The target was ribosomal-protein-alanine N-acetyltransferase from Bacillales.

Target sequence: MDQYKIKLMNDHDARIIAKWAYEAPYDFYNMENDPEDLEELLDSEARKDAYYSVFDEQNRLIGFFCFDEQIETVEIGLGMRPDLTGKGAGEAFLNAGLSFAQEKFKKPHFSLAVATFNKRALKVYERAGFEIEETVMVKTNGGVYPFYSMVLTEEKA

Starting binder sequence: QKRAEAFREILELLYDERDTREVREFMRDIRELAEELKRVNKGNPRLRRRVLRRFDRVIDQFFRRNGIKRRLFRKFRRAVKEYLDAEQEQ

All structures and binding changes here came from a computational model judging predicted interfaces, and none was measured.

The first variant combined p.Arg53Asn and p.Arg57Lys in the binder's third helix. Both arginines had formed salt bridges with target Glu133, and Arg53 also lay against target His109. The variant underperformed the starting design in silico by a wide margin, with no reliable placement on the target. Asparagine gives up charge and reach, while lysine keeps the charge with fewer hydrogen-bonding options. Either could have loosened the hold on Glu133.

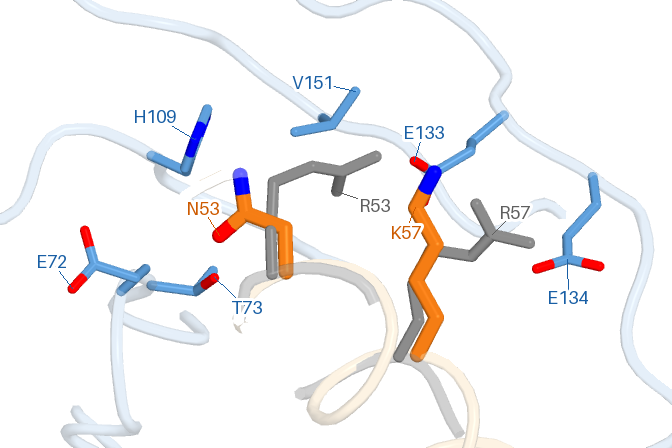
Binder p.Arg53Asn and p.Arg57Lys, overlaid on the earlier pose near target His109 and Glu133, with old side chains gray, new ones orange and target residues blue. In every panel, a dashed line is a polar contact in that particular model; the discussion ignores those that don't recur across predictions.

Variant 2 paired p.Leu52Arg with p.Lys69Leu. Binder Leu52, in helix 3, had rested against target Ile71 and Glu72, whereas the loop residue Lys69 only grazed target Glu39. In silico, the pair badly underperformed the starting design. The model could not settle on a binding mode, and the two mutations' effects could not be separated.

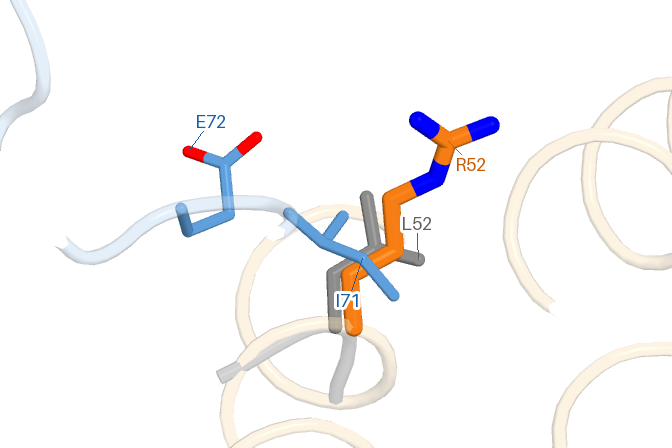
Binder p.Leu52Arg, overlaid on the earlier pose beside target Ile71 and Glu72.

Variant 3 carried p.Arg57Tyr alone, replacing a side chain that both packed against target Glu133 and paired with its charge. It underperformed severely in silico and yielded no trustworthy complex. Tyrosine is large and can donate a hydrogen bond, but it is neutral, so this acidic patch probably favored a flexible, positive partner at position 57.

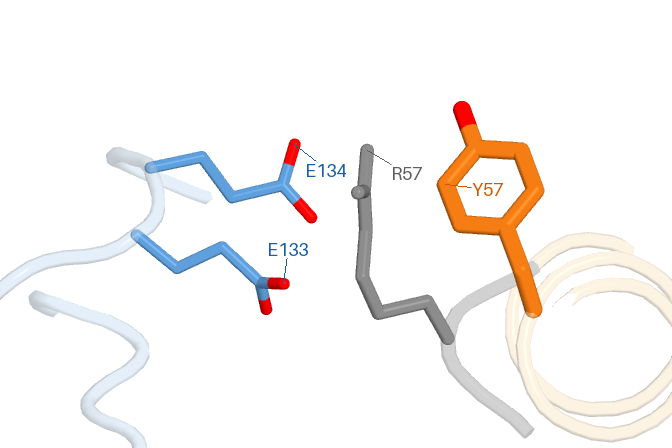
Binder p.Arg57Tyr with target Glu133 and Glu134.

In variant 4, p.Asp60Gln removed a negative charge in helix 3 that sat close to target Glu75, and p.Arg71Asp replaced a helix 4 residue that leaned on target Ala46. The combination underperformed the starting design in silico, and its position on the target was uncertain. Any relief of repulsion at position 60 may have been outweighed by a new carboxylate facing an acidic surface, though neither mutation was tested alone.

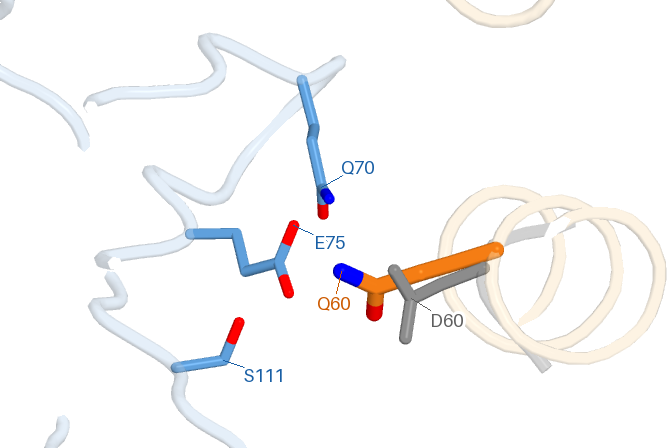
Binder p.Asp60Gln, overlaid on the earlier pose near target Gln70, Glu75 and Ser111.

Variant 5 lengthened one helix 3 side chain by a single carbon, through p.Asp56Glu. Binder Asp56 had nestled against target Gln70, Ile71 and Thr73, hydrogen-bonding to the backbone of Ile71, Glu72 and Thr73 and to the Thr73 side chain. Heavy underperformance followed in silico, with no dependable pose. Because the charge was unchanged, geometry was the likely cause. Backbone groups in a tight loop have little freedom to follow a displaced carboxylate.

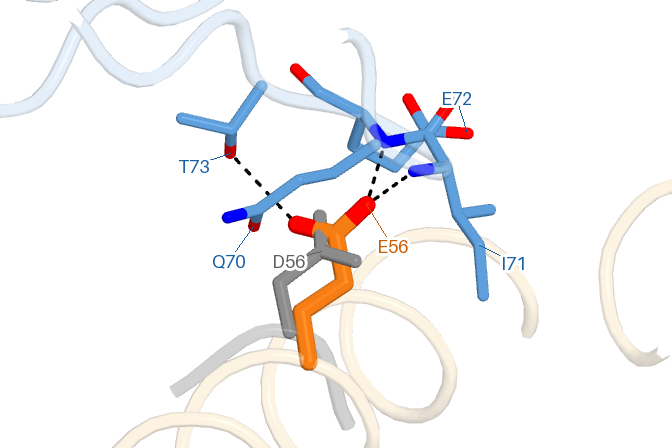
Binder p.Asp56Glu at the target segment from Gln70 to Thr73.

Variant 6 removed arginines through p.Arg49Glu, p.Arg65Ala and p.Arg70Ser. In helix 3, Arg49 had packed against target Glu72, and Arg65 had brushed target Met137 and Lys139. In helix 4, Arg70 had touched target Glu40 and formed a salt bridge with Glu75. This variant underperformed the starting design in silico and could not be placed with confidence. Together the mutations made the binder considerably less positive, which plausibly suited the glutamate-rich site poorly.

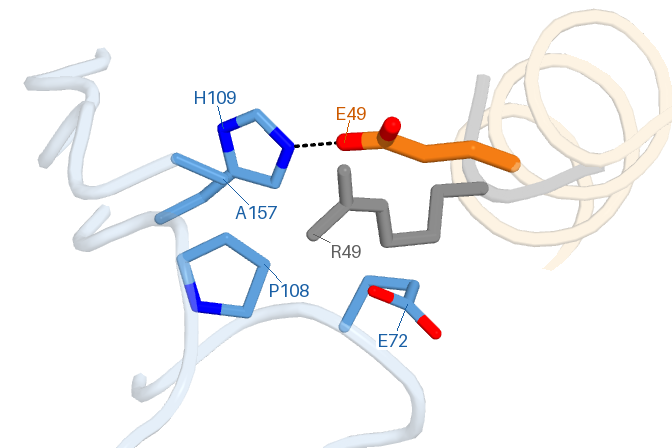
Binder p.Arg49Glu with target Glu72, Pro108 and His109.

Variant 7 brought together p.Leu11Val, p.Asp56Gln and p.Arg65Asp. Binder Leu11, in helix 1, had no consistent target contact and Arg65 only a marginal one, while Asp56 held the target's Gln70–Thr73 loop. The model found that it underperformed greatly in silico, without a convincing docked arrangement. Disruption at position 56 was a reasonable suspicion, but this variant could not establish it.

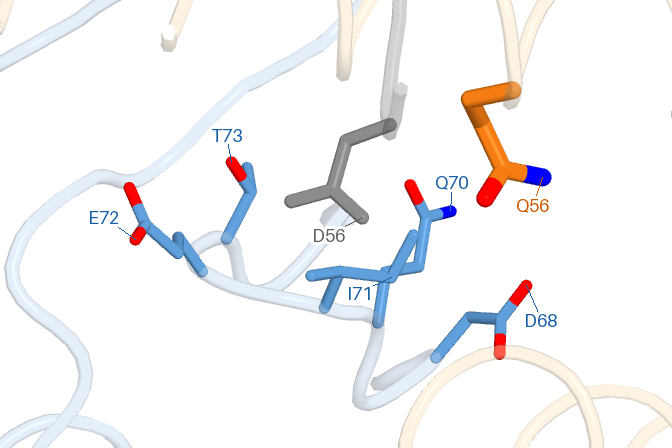
Binder p.Asp56Gln with target Asp68 and Gln70 through Thr73.

Variant 8 made one change in helix 4, p.Arg77Ile. The arginine had formed a salt bridge with target Asp68 and lain against Gln70. The variant outperformed the starting design in silico by a large margin and became the best design so far. Ile77 kept the Gln70 packing without the salt bridge. Binder Phe73 now also packed against Gln70, Asp56 gained a backbone hydrogen bond to it, and Arg53 gained a hydrogen bond to target Thr73, although Arg49 drew away from Glu72. A smaller, nonpolar residue may have let the target loop seat more closely, which would explain why a salt bridge was expendable.

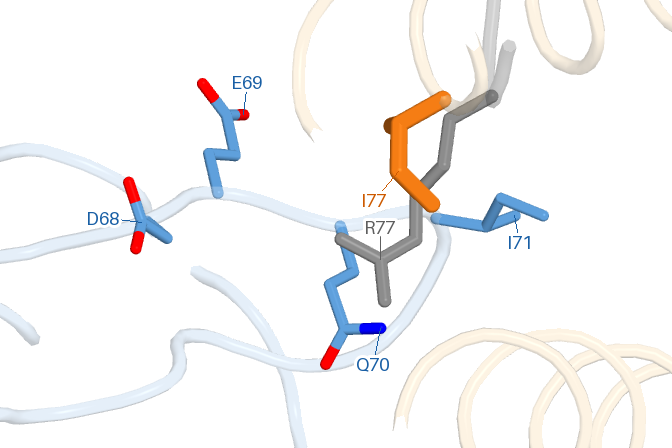
Binder p.Arg77Ile with target Asp68, Glu69, Gln70 and Ile71.

With Ile77 carried forward, variant 9 tested p.Asp56Gln by itself, at the center of the hydrogen bonds to the target loop. It markedly underperformed the best design so far in silico, and no credible pose emerged. Glutamine is both longer than aspartate and uncharged, so it probably reproduced neither the spacing nor the strength of those bonds.

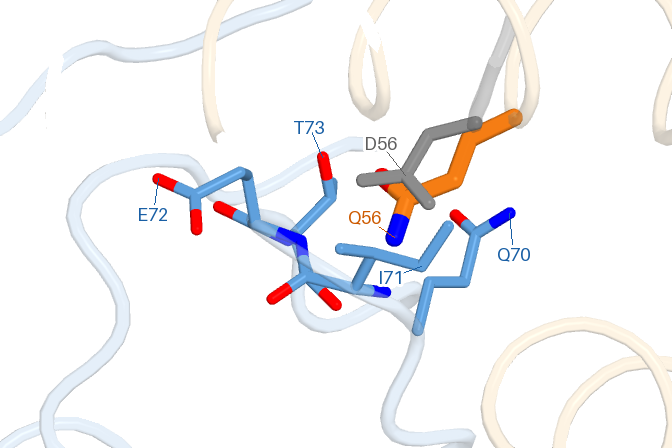
Binder p.Asp56Gln, overlaid on the earlier pose at target Gln70 through Thr73.

Variant 10 added only p.Leu52Arg to the Ile77 design, changing the leucine that covered target Ile71 and Glu72. In silico it underperformed sharply, leaving the binding mode unresolved. Leucine's compact, oily side chain apparently served better in this particular background, but there were no dependable new contacts to show why.

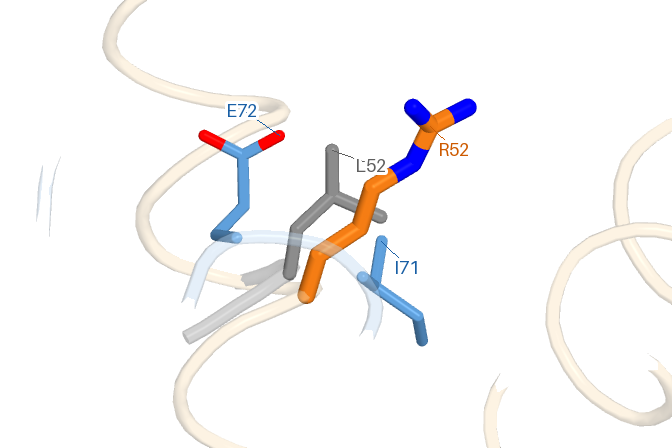
Binder p.Leu52Arg, overlaid on the earlier pose next to target Ile71 and Glu72.

Variant 11 joined p.Leu52Arg and p.Asp56Gln, altering both the packing and the hydrogen bonding at the same target loop. The double mutant also underperformed the Ile77 design by a long way in silico. It had no reliable placement, so neither mutation appeared to compensate for the other.

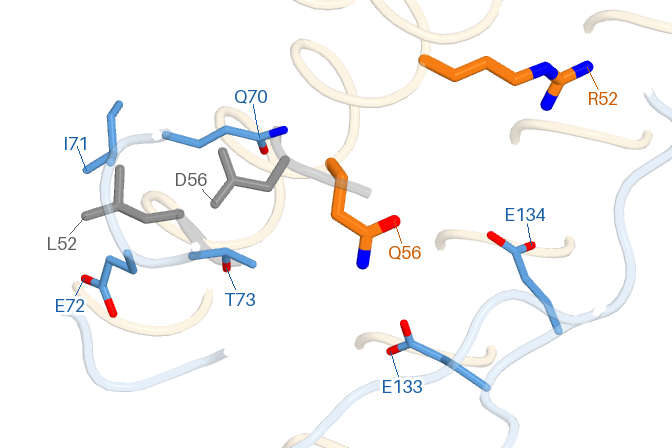
Binder p.Asp56Gln and p.Leu52Arg with target Gln70 through Thr73, Glu133 and Glu134.

Variant 12 combined p.Asp56Asn, at the loop-binding position, with p.Arg70Lys and p.Arg74Tyr in helix 4. In the best design so far, Arg70 packed against target Glu40 and formed salt bridges with Asp68 and Glu75. Arg74 paired with target Glu40 and Asp68 and hydrogen-bonded to the Ala46 backbone. The variant underperformed strongly in silico.

Here the binder shifted on the target. Asn56 still touched Gln70 and Ile71, but its hydrogen bonding was reduced to the Ile71 backbone. Lys70 and Tyr74 made only glancing contacts, and binder Arg53 left target Thr73 and His109. New salt bridges from binder Arg48 to target Glu72 and from Arg49 to Glu133 did not make up the difference. The loss could have arisen at the loop, at the acidic patch or at both.

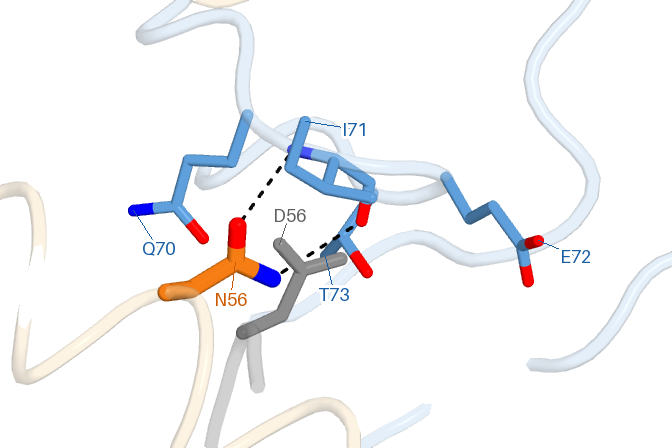
Binder p.Asp56Asn with target Gln70, Ile71, Glu72 and Thr73.

Variant 13 introduced p.Asp29Ala, p.Arg49His and p.Ile77Met. Binder Asp29, in helix 2, had no lasting target contact, Arg49 by now barely reached target Glu72, and Ile77 packed against Gln70. The variant outperformed the Ile77 design in silico, and all three mutations were carried forward in the new best design so far.

Ala29 stayed clear of the target, His49 packed against Glu72 and hydrogen-bonded to it, and Met77 reached Ile71 as well as Gln70. Binder Phe73 gained packing on target Asp68 and Arg74 on Ala50, while Lys81 lost its contacts with Gln70 and Ile71. Histidine's shorter reach and methionine's flexible nonpolar chain both plausibly fitted the loop, but no single mutation could be credited.

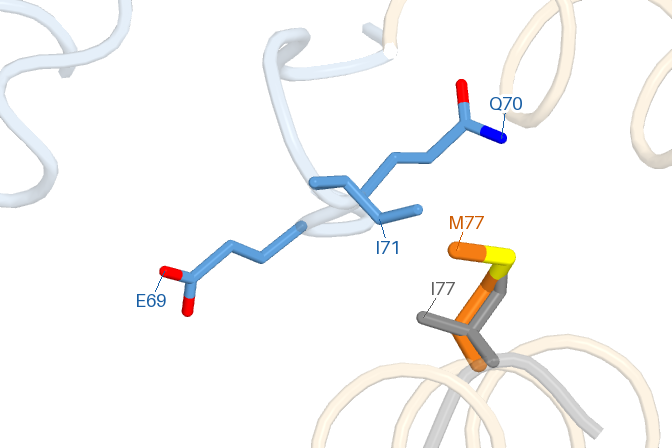
Binder p.Ile77Met with target Glu69, Gln70 and Ile71.

Variant 14 applied p.Asp56Gln to this updated design, in which the aspartate retained its hydrogen bonds to the target loop. The result was drastic underperformance in silico, with no well-defined complex. The added contacts around the loop evidently could not stand in for the short carboxylate.

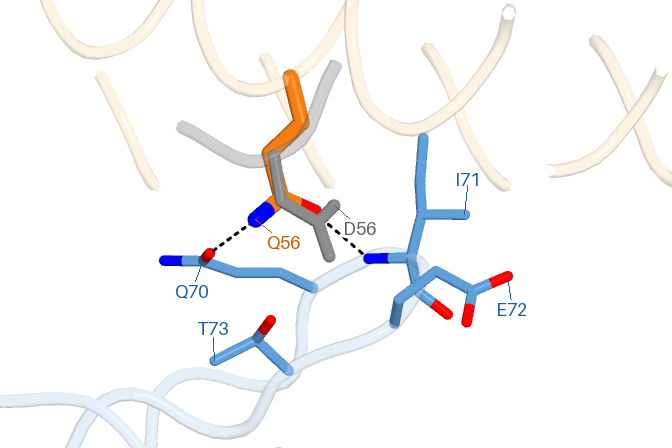
Binder p.Asp56Gln beside target Gln70 through Thr73.

In variant 15, p.Phe73Leu replaced the helix 4 ring that lay against target Asp68 and Gln70. It underperformed the best design so far in silico. Leu73 made no persistent target contact, binder Met77 and Leu84 lost their packing on Ile71, and Asp56 lost its backbone hydrogen bond to Gln70. Being nonpolar was therefore not enough. The broad ring probably filled space that leucine could not, and so steadied its neighbors.

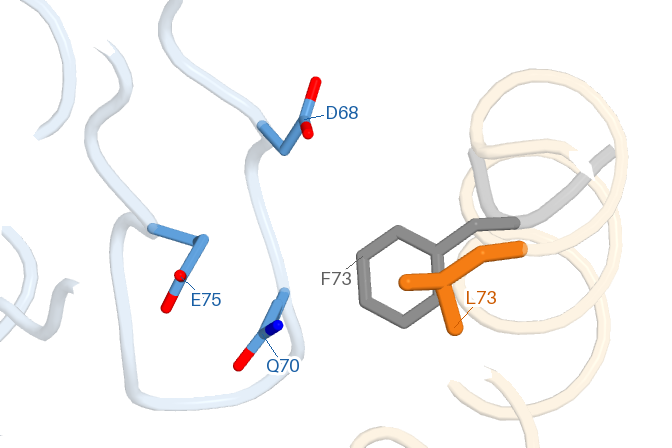
Binder p.Phe73Leu with target Asp68, Gln70 and Glu75.

Variant 16 placed p.Leu52Arg in the design containing Ala29, His49 and Met77, where the leucine still lay against target Ile71 and Glu72. It roughly matched that design in silico and was not carried forward. Arg52 preserved the packing and added a salt bridge to Glu72, while binder Lys81 regained contact with Ile71. The contrast with variant 10 showed that the predicted effect depended on the background. Replacing nearby Arg49 may have eased crowding of positive charges, though the contacts did not settle this.

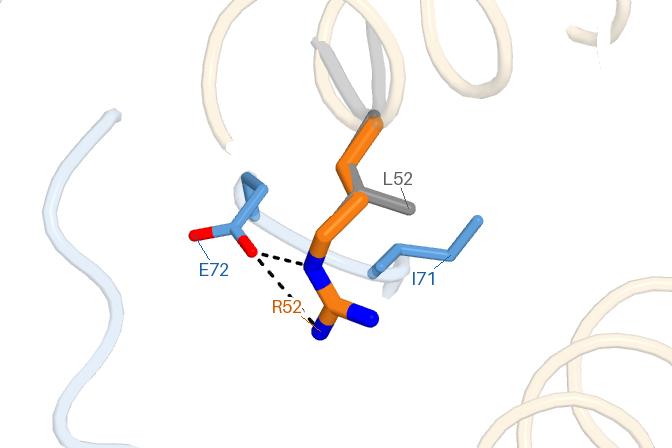
Binder p.Leu52Arg with target Ile71 and Glu72.

Variant 17 used p.Asp60Asn to neutralize the aspartate that touched target Glu75 despite their like charges. In silico it performed about level with the best design so far, so Asp60 stayed. Asn60 hydrogen-bonded to target Gln70 and Glu75, yet this tidier chemistry brought no clear predicted gain. Perhaps neighboring binder arginines already offset the repulsion.

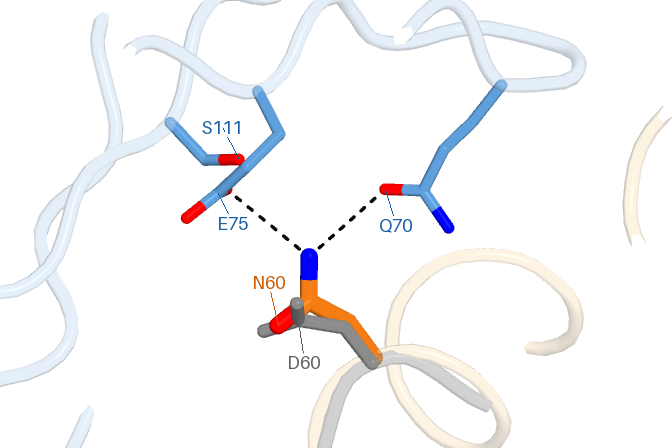
Binder p.Asp60Asn with target Gln70, Glu75 and Ser111.

Variant 18 paired p.Arg53Tyr with p.Lys81Arg. Binder Arg53 had hydrogen-bonded to target Thr73, packed against His109 and formed a salt bridge with Glu133. Lys81, in helix 4, had paired with target Glu69. Together the mutations outperformed the best design so far in silico, and both were kept.

Tyr53 retained only the His109 packing. Arg81 kept the Glu69 salt bridge, added a hydrogen bond to that residue's backbone and lay along Glu69, Gln70 and Ile71. Elsewhere, binder Arg57 gained a hydrogen bond to target Ser149 while losing its Glu133 packing and Glu134 salt bridge, and Arg65 engaged Glu134 and Val136. Arginine's broader tip may have gripped the loop better, and an aromatic ring may have suited His109, but their shares remained unknown.

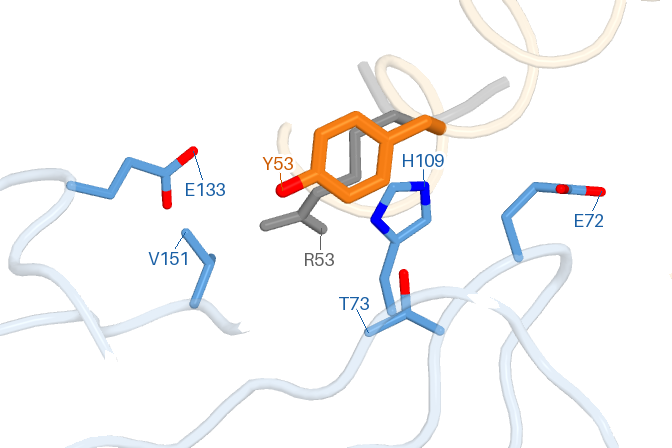
Binder p.Arg53Tyr with target Thr73, His109 and Glu133.

Variant 18 was the best design overall, differing from the start by p.Asp29Ala, p.Arg49His, p.Arg53Tyr, p.Arg77Met and p.Lys81Arg. It far outperformed the starting design in silico, and its interface was predicted with confidence.

Final binder sequence: QKRAEAFREILELLYDERDTREVREFMRAIRELAEELKRVNKGNPRLRHRVLYRFDRVIDQFFRRNGIKRRLFRKFMRAVREYLDAEQEQ

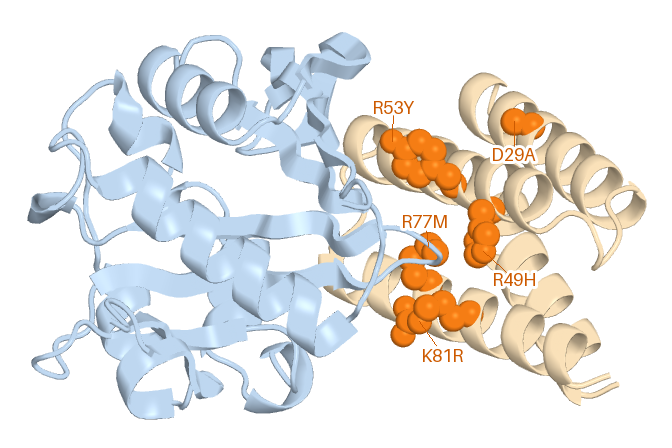
The whole final complex, with the target pale blue, the binder pale orange and side chains that differ from the start shown as orange spheres.

The predictions favored a binder whose third and fourth helices closed around the target's Gln70–Thr73 loop. Binder Asp56 supplied the central hydrogen bonds, apparently needing both its short reach and its charge. Around it, the model preferred an aromatic ring at 73 and a nonpolar residue at 77, with Leu52, Val80 and Leu84 also covering target Ile71. His49, Tyr53 and Arg81 fitted beside target Glu72, His109 and Glu69, respectively, although each was supported only in combination. Positive side chains met the flanking acids, with binder Arg57 at target Glu133, Arg64 at Glu75, Arg65 at Glu134, and Arg70 and Arg74 at Asp68.

The predictions argued against replacing Asp56, shrinking Phe73 to leucine, putting tyrosine at 57 or stripping positive charge from the binding face wholesale. Arginine at 52 was at best neutral, as was asparagine at 60. An extra salt bridge or hydrogen bond did not by itself improve predicted binding, and a close fit around the loop appeared to matter more.